# A nanobody against a dinitrogenase iron-molybdenum cofactor biosynthesis domain-containing protein

Target sequence: MRICIPVEDGEVSQHFGHTPEFAIFTVEGGKVVSKEMLRSPGHEPGLIPRLMEENGVDVVITGGLGRRAQDMFDEMGIRVVSGASGSVEDALRRFLDGTLVTGENICDH

Starting nanobody, numbered sequentially like the target: QLQLVESGGGLVQAGGSMRLSCAASRNVLIYIMGWHRQAPGKQRELVAKIDNRKIDYADSVKGRFTISRDNTKNTVYLQMNSLKVEDTAVYYCAARGYGLDGYYWGQGTQVTVSS

The two are predicted to dock like this:
């Protein structure tokens, strides 16, 4: 299973479409086996969702994302957990432990 | 602290349909969600689960039952069609975190299929 988290200053980005980097974690048997960092490819519509699909991303954990990105992920069958906050590592750990607290989605224009 | 509350069970005639609901107290998207059942004198068995893009069904219910979720309501459903007497059981909503071996269980809802 591959999990993408947009990163801004070591924390879960609240602005998926404007984040500088993405962390992609590979999880096997409930454990993190690798971490990859990808630079943002740019801000053009659909570019980031296609990059996530091409990298075999199953889940996106983000603070927020725009409606278009949400629709594209839905069509691609990529699960989006929005309303996350805190450090990237804490958010991932809480997701795996089933304790991640999520708030409202923050739209990214 | 995840709480799961099942509803929608009851008595139904063979060949009939029923929809079970499971309301969750947390975002269902962080769990593998599923339905299990336990018939009298039998062990609890998996009926259906939804794990990201993958949906798995027990062979005995495939083509008759459909698991789905409504993320805006934190609710998971089991649509049961073409019900048979052998589908009679207590149905449990289940959730498992990806890093955990344990399950969170609901209290269960009785489904009784009469001939």
């Amino acid at each position: 299973m591959r999990i993408c988290i947009p990163v801004e200053d070591g924390e879960v980005s609240q602005h998926f479409g404007h984040t500088p980097e993405f962390a992609i974690f590979t999880v096997e048997g409930g454990k993190v086996v690798s971490k990859e960092m990808l630079r943002s490819p740019g801000h053009e519509p659909g570019l980031i969702p296609r990059l996530m699909e091409e990298n075999g991303v199953d889940v996106v954990i983000t603070g927020g994302l725009g409606r278009r990105a949400q629709d594209m992920f839905d069509e691609m069958g990529i699960r989006v957990v929005s309303g996350a906050s805190g450090s990237v590592e804490d958010a991932l750990r809480r997701f795996l432990d089933g304790t991640l607290v999520t708030g409202e989605n923050i739209c990214d224009h | 602290q995840l709480q799961l509350v099942e509803s929608g069970g009851g008595l139904v005639q063979a060949g009939g349909s029923m929809r079970l609901s499971c309301a969750a107290s947390r975002n269902v998207l962080i769990y593998i969600m599923g339905w299990h059942r336990q018939a009298p004198g039998k062990q609890r068995e998996l009926v259906a689960k939804i794990d990201n893009r993958k949906i798995d069904y027990a062979d005995s219910v495939k083509g008759r039952f459909t698991i789905s979720r409504d993320n805006t309501k934190n609710t998971v459903y089991l649509q049961m069609n073409s019900l048979k007497v052998e589908d009679t059981a207590v149905y449990y909503c289940a959730a498992r975190g990806y890093g955990l071996d344990g399950y969170y269980w609901g209290q269960g809802t009785q489904v009784t299929v009469s001939s």

All structures and effects on binding described here were computed predictions, not measurements.

## The loops around target D97 and G98

With L100→K in the binder's CDR3, predicted binding moved downward from the starting design. The leucine had rested against target D97. A lysine might seem a natural partner for that acidic residue, but the variant could not be placed reliably on the target, so its contacts offered no explanation. The starting design remained the parent sequence.

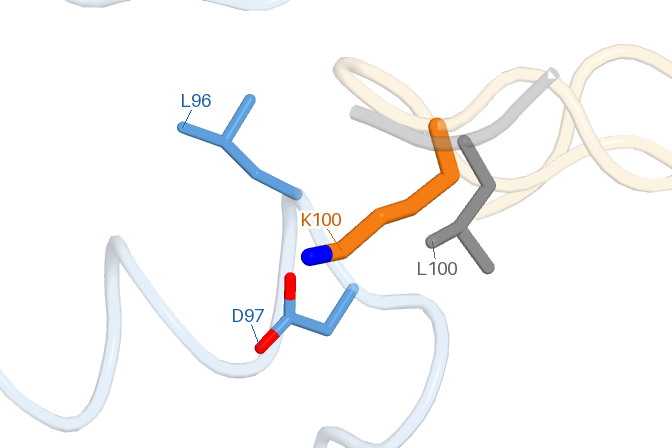
Binder L100→K, overlaid on the parent pose, with the old side chain gray, the new one orange, and target L96 and D97 blue. These views use one predicted model apiece and draw its polar contacts as dashes; the discussion ignores those that don't recur across predictions.

Carrying Y31→S in CDR1, the binder was predicted to bind far less readily. The tyrosine had lain against target G98 and hydrogen-bonded to its backbone, whereas the serine variant had no dependable pose. Glycine leaves the backbone exposed to a flat ring, and serine was probably too short to cover that surface. Y31 stayed.

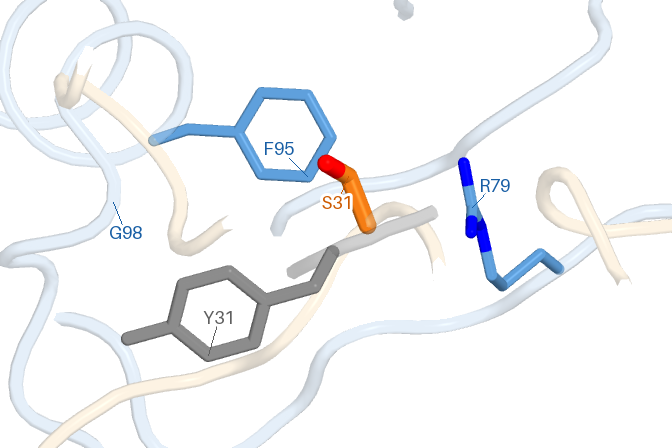
Binder Y31→S, overlaid on the parent pose, with target R79, F95 and G98.

Together, N52→G in CDR2 and L100→P in CDR3 were predicted to reduce affinity. Binder N52 had hydrogen-bonded to the backbone of target D58 and touched both D58 and R79, while binder L100 had met target D97. Glycine loosens a loop and proline constrains one, but with no reliable pose, the loss could not be assigned to either. The pair was discarded.

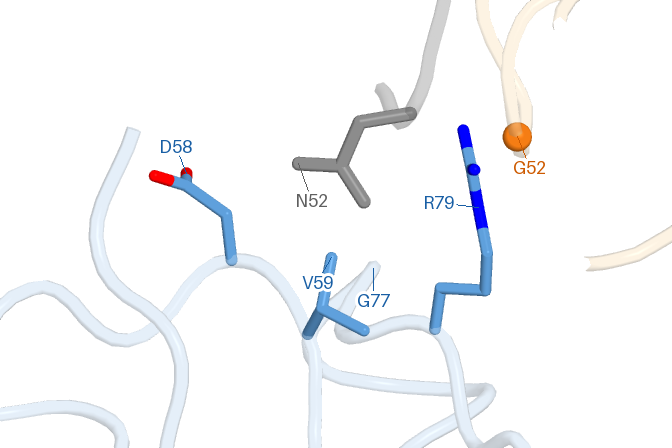
Binder N52→G with target D58, V59, G77 and R79.

According to the prediction, the G97→A variant bound better than the parent sequence. This CDR3 glycine had only grazed target L96, whereas alanine settled against target D97, in a helix. The added methyl group may have filled a small gap, steadied the loop, or both. The change was carried forward.

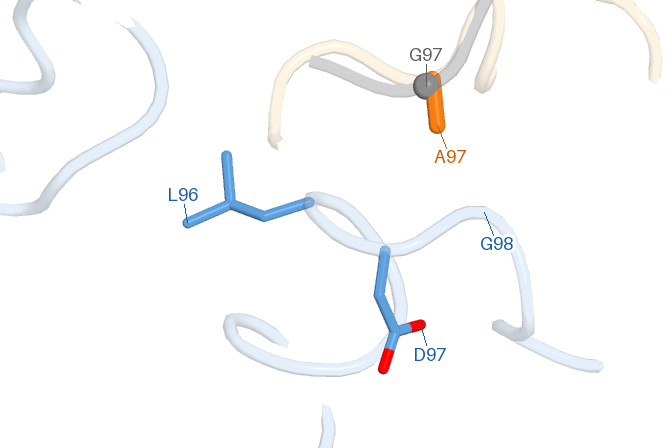
Binder G97→A with target L96, D97 and G98.

## CDR1 and the target loop from G98 to T102

The combination of R26→T in CDR1 and D51→S in CDR2 amounted to a large downgrade in predicted binding. Binder R26 had hydrogen-bonded to the backbone of target G98, and binder D51 had just brushed target R79. Threonine lacks arginine's reach and serine lacks aspartate's charge, but no trustworthy pose emerged and the effects could not be separated. Neither change was kept.

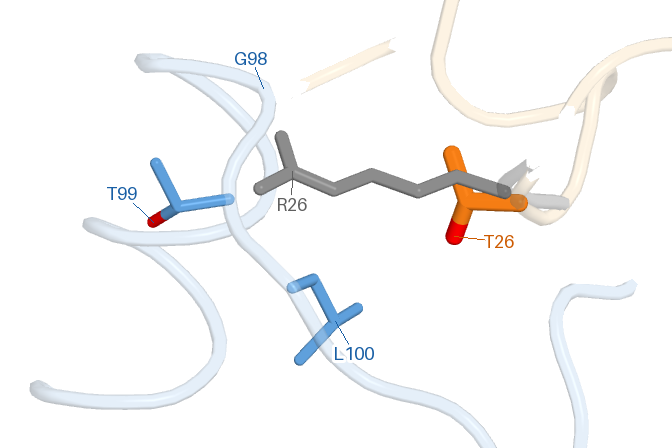
Binder R26→T, overlaid on the parent pose, with target G98, T99 and L100.

After Y31→F, modelled binding fell below that of the parent sequence. The ring still lay against target G98, but the hydrogen bond to its backbone disappeared with the hydroxyl. A new bond from binder R26 to the backbone of target T99 did not compensate. Set beside the larger loss with serine, this suggested that both ring and hydroxyl contributed, and tyrosine was retained.

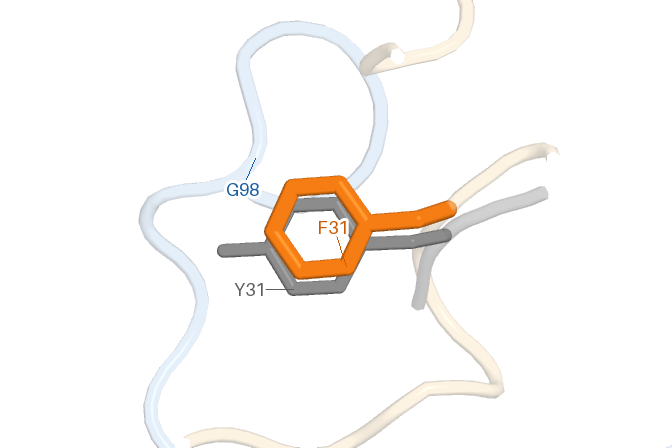
Binder Y31→F with target G98.

With N27→Q in CDR1, the binder was expected to bind less readily. Glutamine preserved the hydrogen bond to target T102 and added packing there, but neighboring binder R26 lost its bond to the backbone of target G98. The extra methylene may have been accommodated at the expense of the adjacent residue. The parent sequence kept N27.

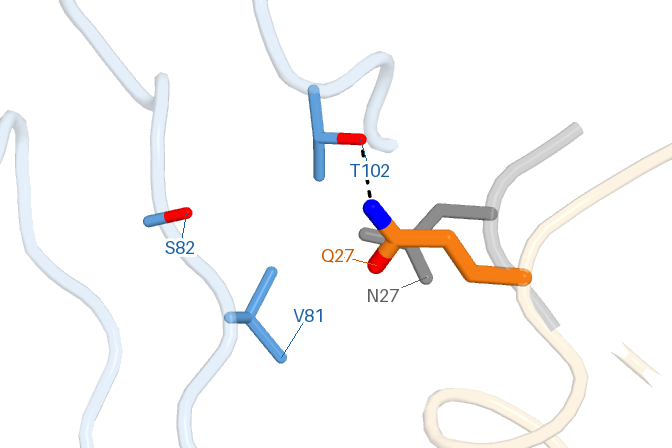
Binder N27→Q with target V81, S82 and T102.

## CDR3 and the target helix at F95 to D97

Y31→T in CDR1, combined with Y98→L in CDR3, was predicted to reduce affinity sharply. Binder Y98 had nestled against target M1, R79 and F95 and hydrogen-bonded to R79, while binder Y31 had covered target G98. With both rings gone, no convincing pose was found. Lost aromatic surface was a plausible cause, though each position's share was unknown, and the variant was dropped.

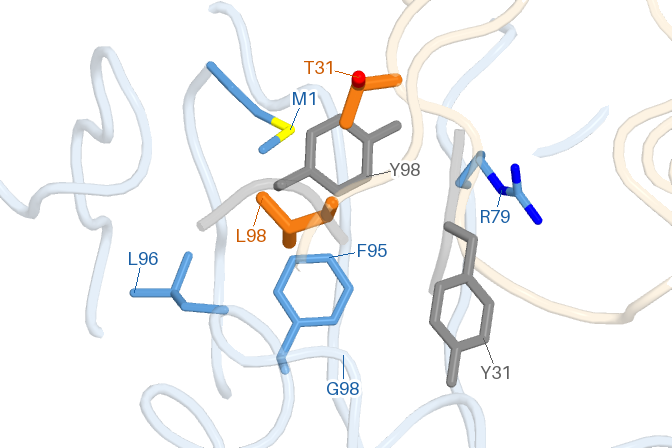
Binder Y98→L and Y31→T with target M1, R79, F95, L96 and G98.

In the prediction, the variant with Y98→W and L100→D bound far worse than the parent sequence. Its placement was uncertain, leaving only inferences from the old contacts. Tryptophan is bulkier than tyrosine and lacks the hydroxyl suited to bonding with target R79, while aspartate would bring a negative charge near target D97. Either could have been responsible, and neither was adopted.

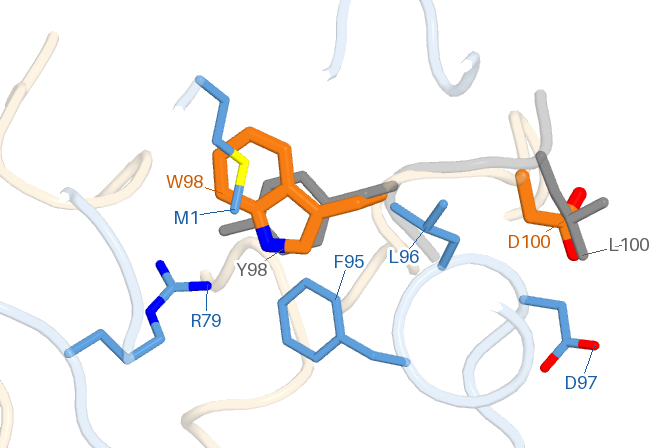
Binder Y98→W and L100→D with target M1, R79, F95, L96 and D97.

G99→S in CDR3 was an upgrade to predicted binding. Serine kept glycine's backbone-to-backbone hydrogen bond with target L96, added side-chain bonds to the backbone of target L96 and D97, and fitted against target G30 and L96. Binder Y98 also gained packing and a backbone bond with target L96, although binder N52 no longer leaned on target D58. A small hydroxyl group appeared well suited to the exposed backbone of this helix. S99 joined A97 in the parent sequence.

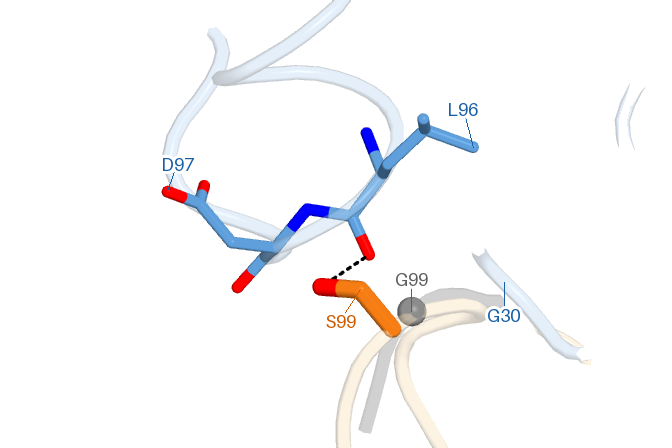
Binder G99→S with target G30, L96 and D97.

With S99→R, computed binding moved downward from the new parent sequence. Arginine retained the packing and the main-chain bond, formed a salt bridge with target D97, and hydrogen-bonded to the backbone of target G30. However, it gave up serine's side-chain bonds to the backbone of target L96 and D97. Those short-range bonds may have been worth more than a salt bridge made by a long, flexible side chain. Serine stayed.

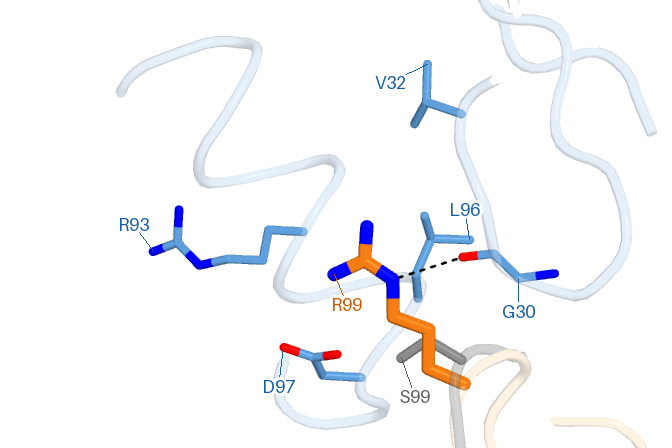
Binder S99→R with target G30, V32, R93, L96 and D97.

## CDR2 beside target D58 and G77

Bearing R53→G in CDR2, the binder was predicted to engage the target far less readily. In the parent sequence, R53 had formed a salt bridge with target D58, hydrogen-bonded to the backbone of target V57 and G77, and lain along G77. Glycine left no side chain for these interactions and may also have slackened the loop. The variant lacked a reliable pose and was set aside.

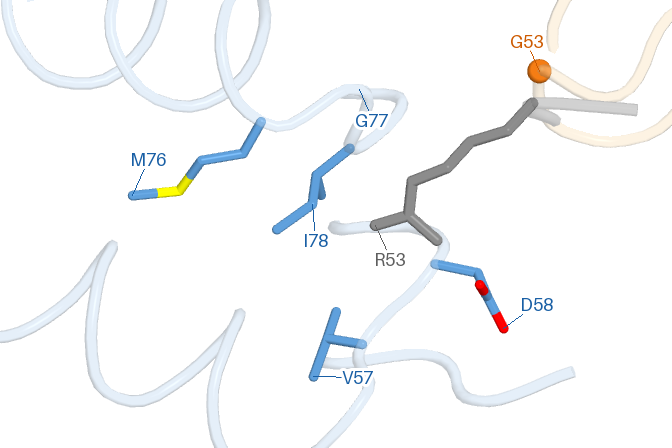
Binder R53→G, overlaid on the parent pose, with target V57, D58, M76, G77 and I78.

N52→G together with L100→K was predicted to enhance affinity. Binder position 52 went from hydrogen-bonding with target R79 to merely skimming it, while lysine packed against target D97, which leucine by then scarcely reached. Both changes were carried forward.

Lysine's charge may have suited D97, though no salt bridge was seen, and glycine may have let CDR2 relax. Yet L100→K alone had lowered predicted binding in the starting design, as had N52→G paired with L100→P. The benefit thus seemed to depend on the pairing, on the CDR3 now containing A97 and S99, or on both.

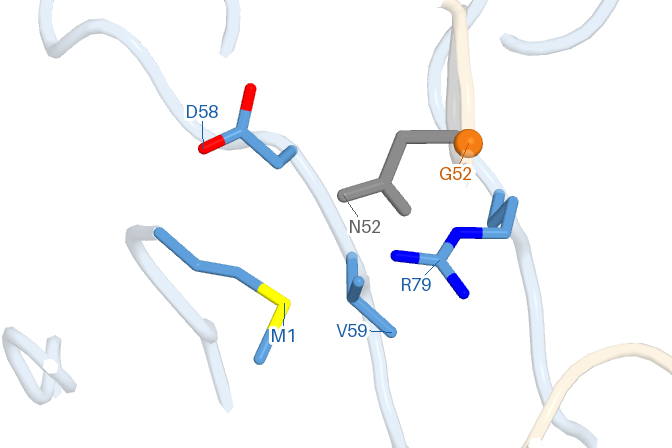
Binder N52→G with target M1, D58, V59 and R79.

According to the model, the R53→K variant bound about as well as the parent sequence. Lysine still lay along target G77 but lost the bond to its backbone and the salt bridge with target D58. Meanwhile, binder D51 gained a salt bridge with target R79, which may have offset those losses. The contrast with glycine suggested a preference for a long, basic side chain. The parent sequence kept R53.

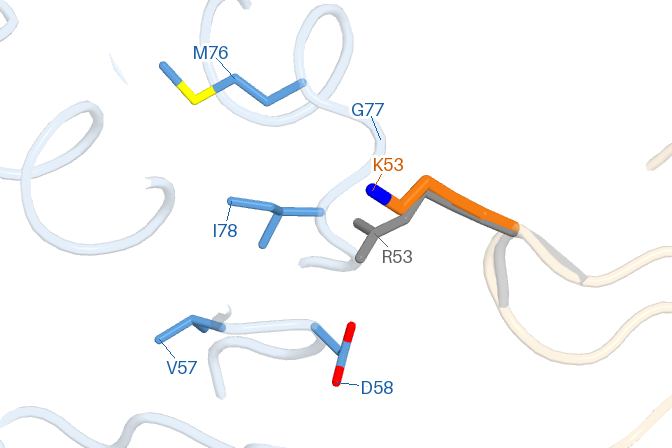
Binder R53→K with target V57, D58, M76, G77 and I78.

## The surface spanning target R79, G98 and T102

Pairing N27→Q with G52→P was a severe downgrade to predicted binding. Binder N27 had hydrogen-bonded to target T102, and binder G52 had sat at the edge of target R79. Glutamine had already been unfavorable alone, and proline might have forced an unsuitable turn on CDR2, but no dependable pose was available to confirm this. Both changes were rejected.

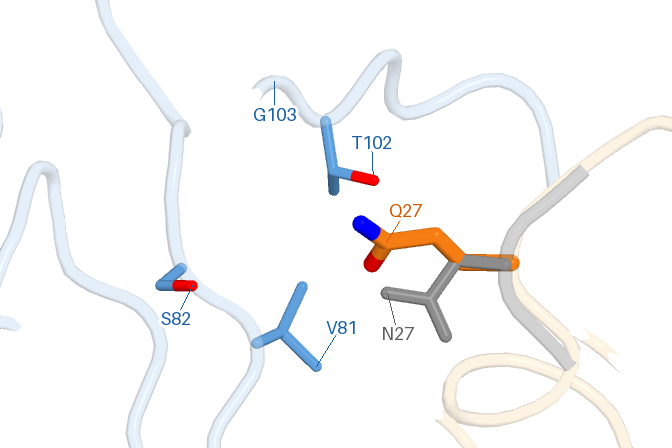
Binder N27→Q, overlaid on the parent pose, with target V81, S82, T102 and G103.

After D51→E in CDR2, modelled binding dropped far below that of the parent sequence. Aspartate had made only glancing contact with target R79, and glutamate made no consistent target contact, while binder L29 gained packing against target V81. These small differences did not explain so large a loss. D51 was retained.

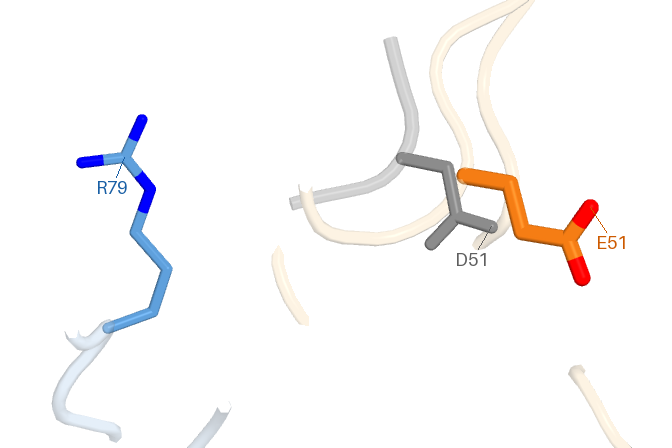
Binder D51→E with target R79.

With Y31→N and K100→N, the binder was expected to bind far less readily. Binder N31 hydrogen-bonded to the backbone of target F95 instead of G98, binder N100 lost hold of target D97, and the pose shifted. Binder N27 gained backbone bonds to target T102 and binder V28 met target T99, but binder R26 lost its bond to target G98, and binder L29 lost both its bond and its packing with target R79. The new contacts apparently could not replace the old ones, though neither change could be blamed alone. The parent sequence stood.

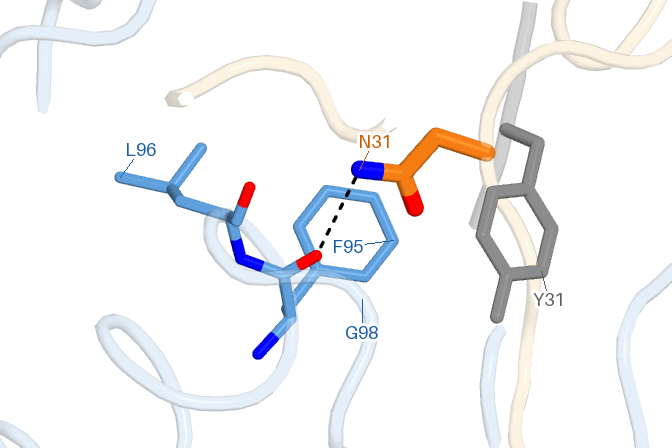
Binder Y31→N with target F95, L96 and G98.

## The interface as a whole

The best design combined N52→G, G97→A, G99→S and L100→K. It was predicted to bind far better than the starting nanobody, and its interface was modelled with confidence.

Final sequence: QLQLVESGGGLVQAGGSMRLSCAASRNVLIYIMGWHRQAPGKQRELVAKIDGRKIDYADSVKGRFTISRDNTKNTVYLQMNSLKVEDTAVYYCAARAYSKDGYYWGQGTQVTVSS

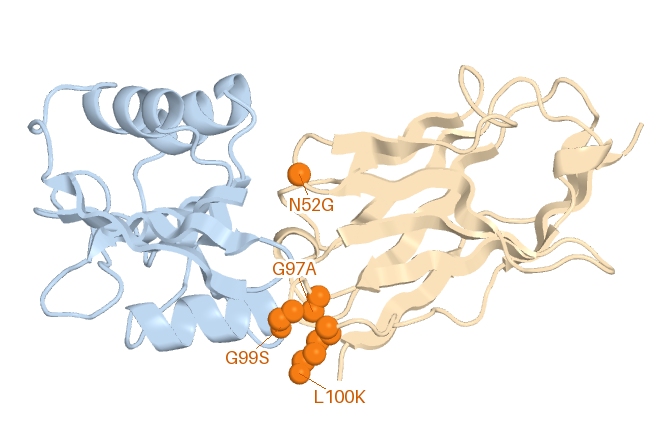
The final complex, with the target pale blue, the binder pale orange, and side chains that differ from the start as orange spheres.

The predictions favored a binder that recognized the target's exposed backbone from L96 to G98. In CDR1, this meant tyrosine at 31, with both ring and hydroxyl, alongside R26 reaching target G98 and a short amide at 27 for target T102. Binder L29 and I30, which were never varied, supplied nonpolar packing across target R79, V81 and F95. In CDR3, the preferred arrangement was a small methyl group at 97, tyrosine at 98 and a small hydrogen-bond donor at 99. Lysine at 100 was favored only in that setting and together with glycine at 52. CDR2 fared best with aspartate at 51 and arginine or lysine at 53, beside target G77.

The predictions disfavored replacing binder Y31, removing the side chain at 53, and lengthening N27, D51 or S99, even where the longer residue added contacts. Replacements of binder R26 or Y98, proline at 52 or 100, and aspartate or asparagine at 100 also appeared best avoided, although each was tried only alongside another change.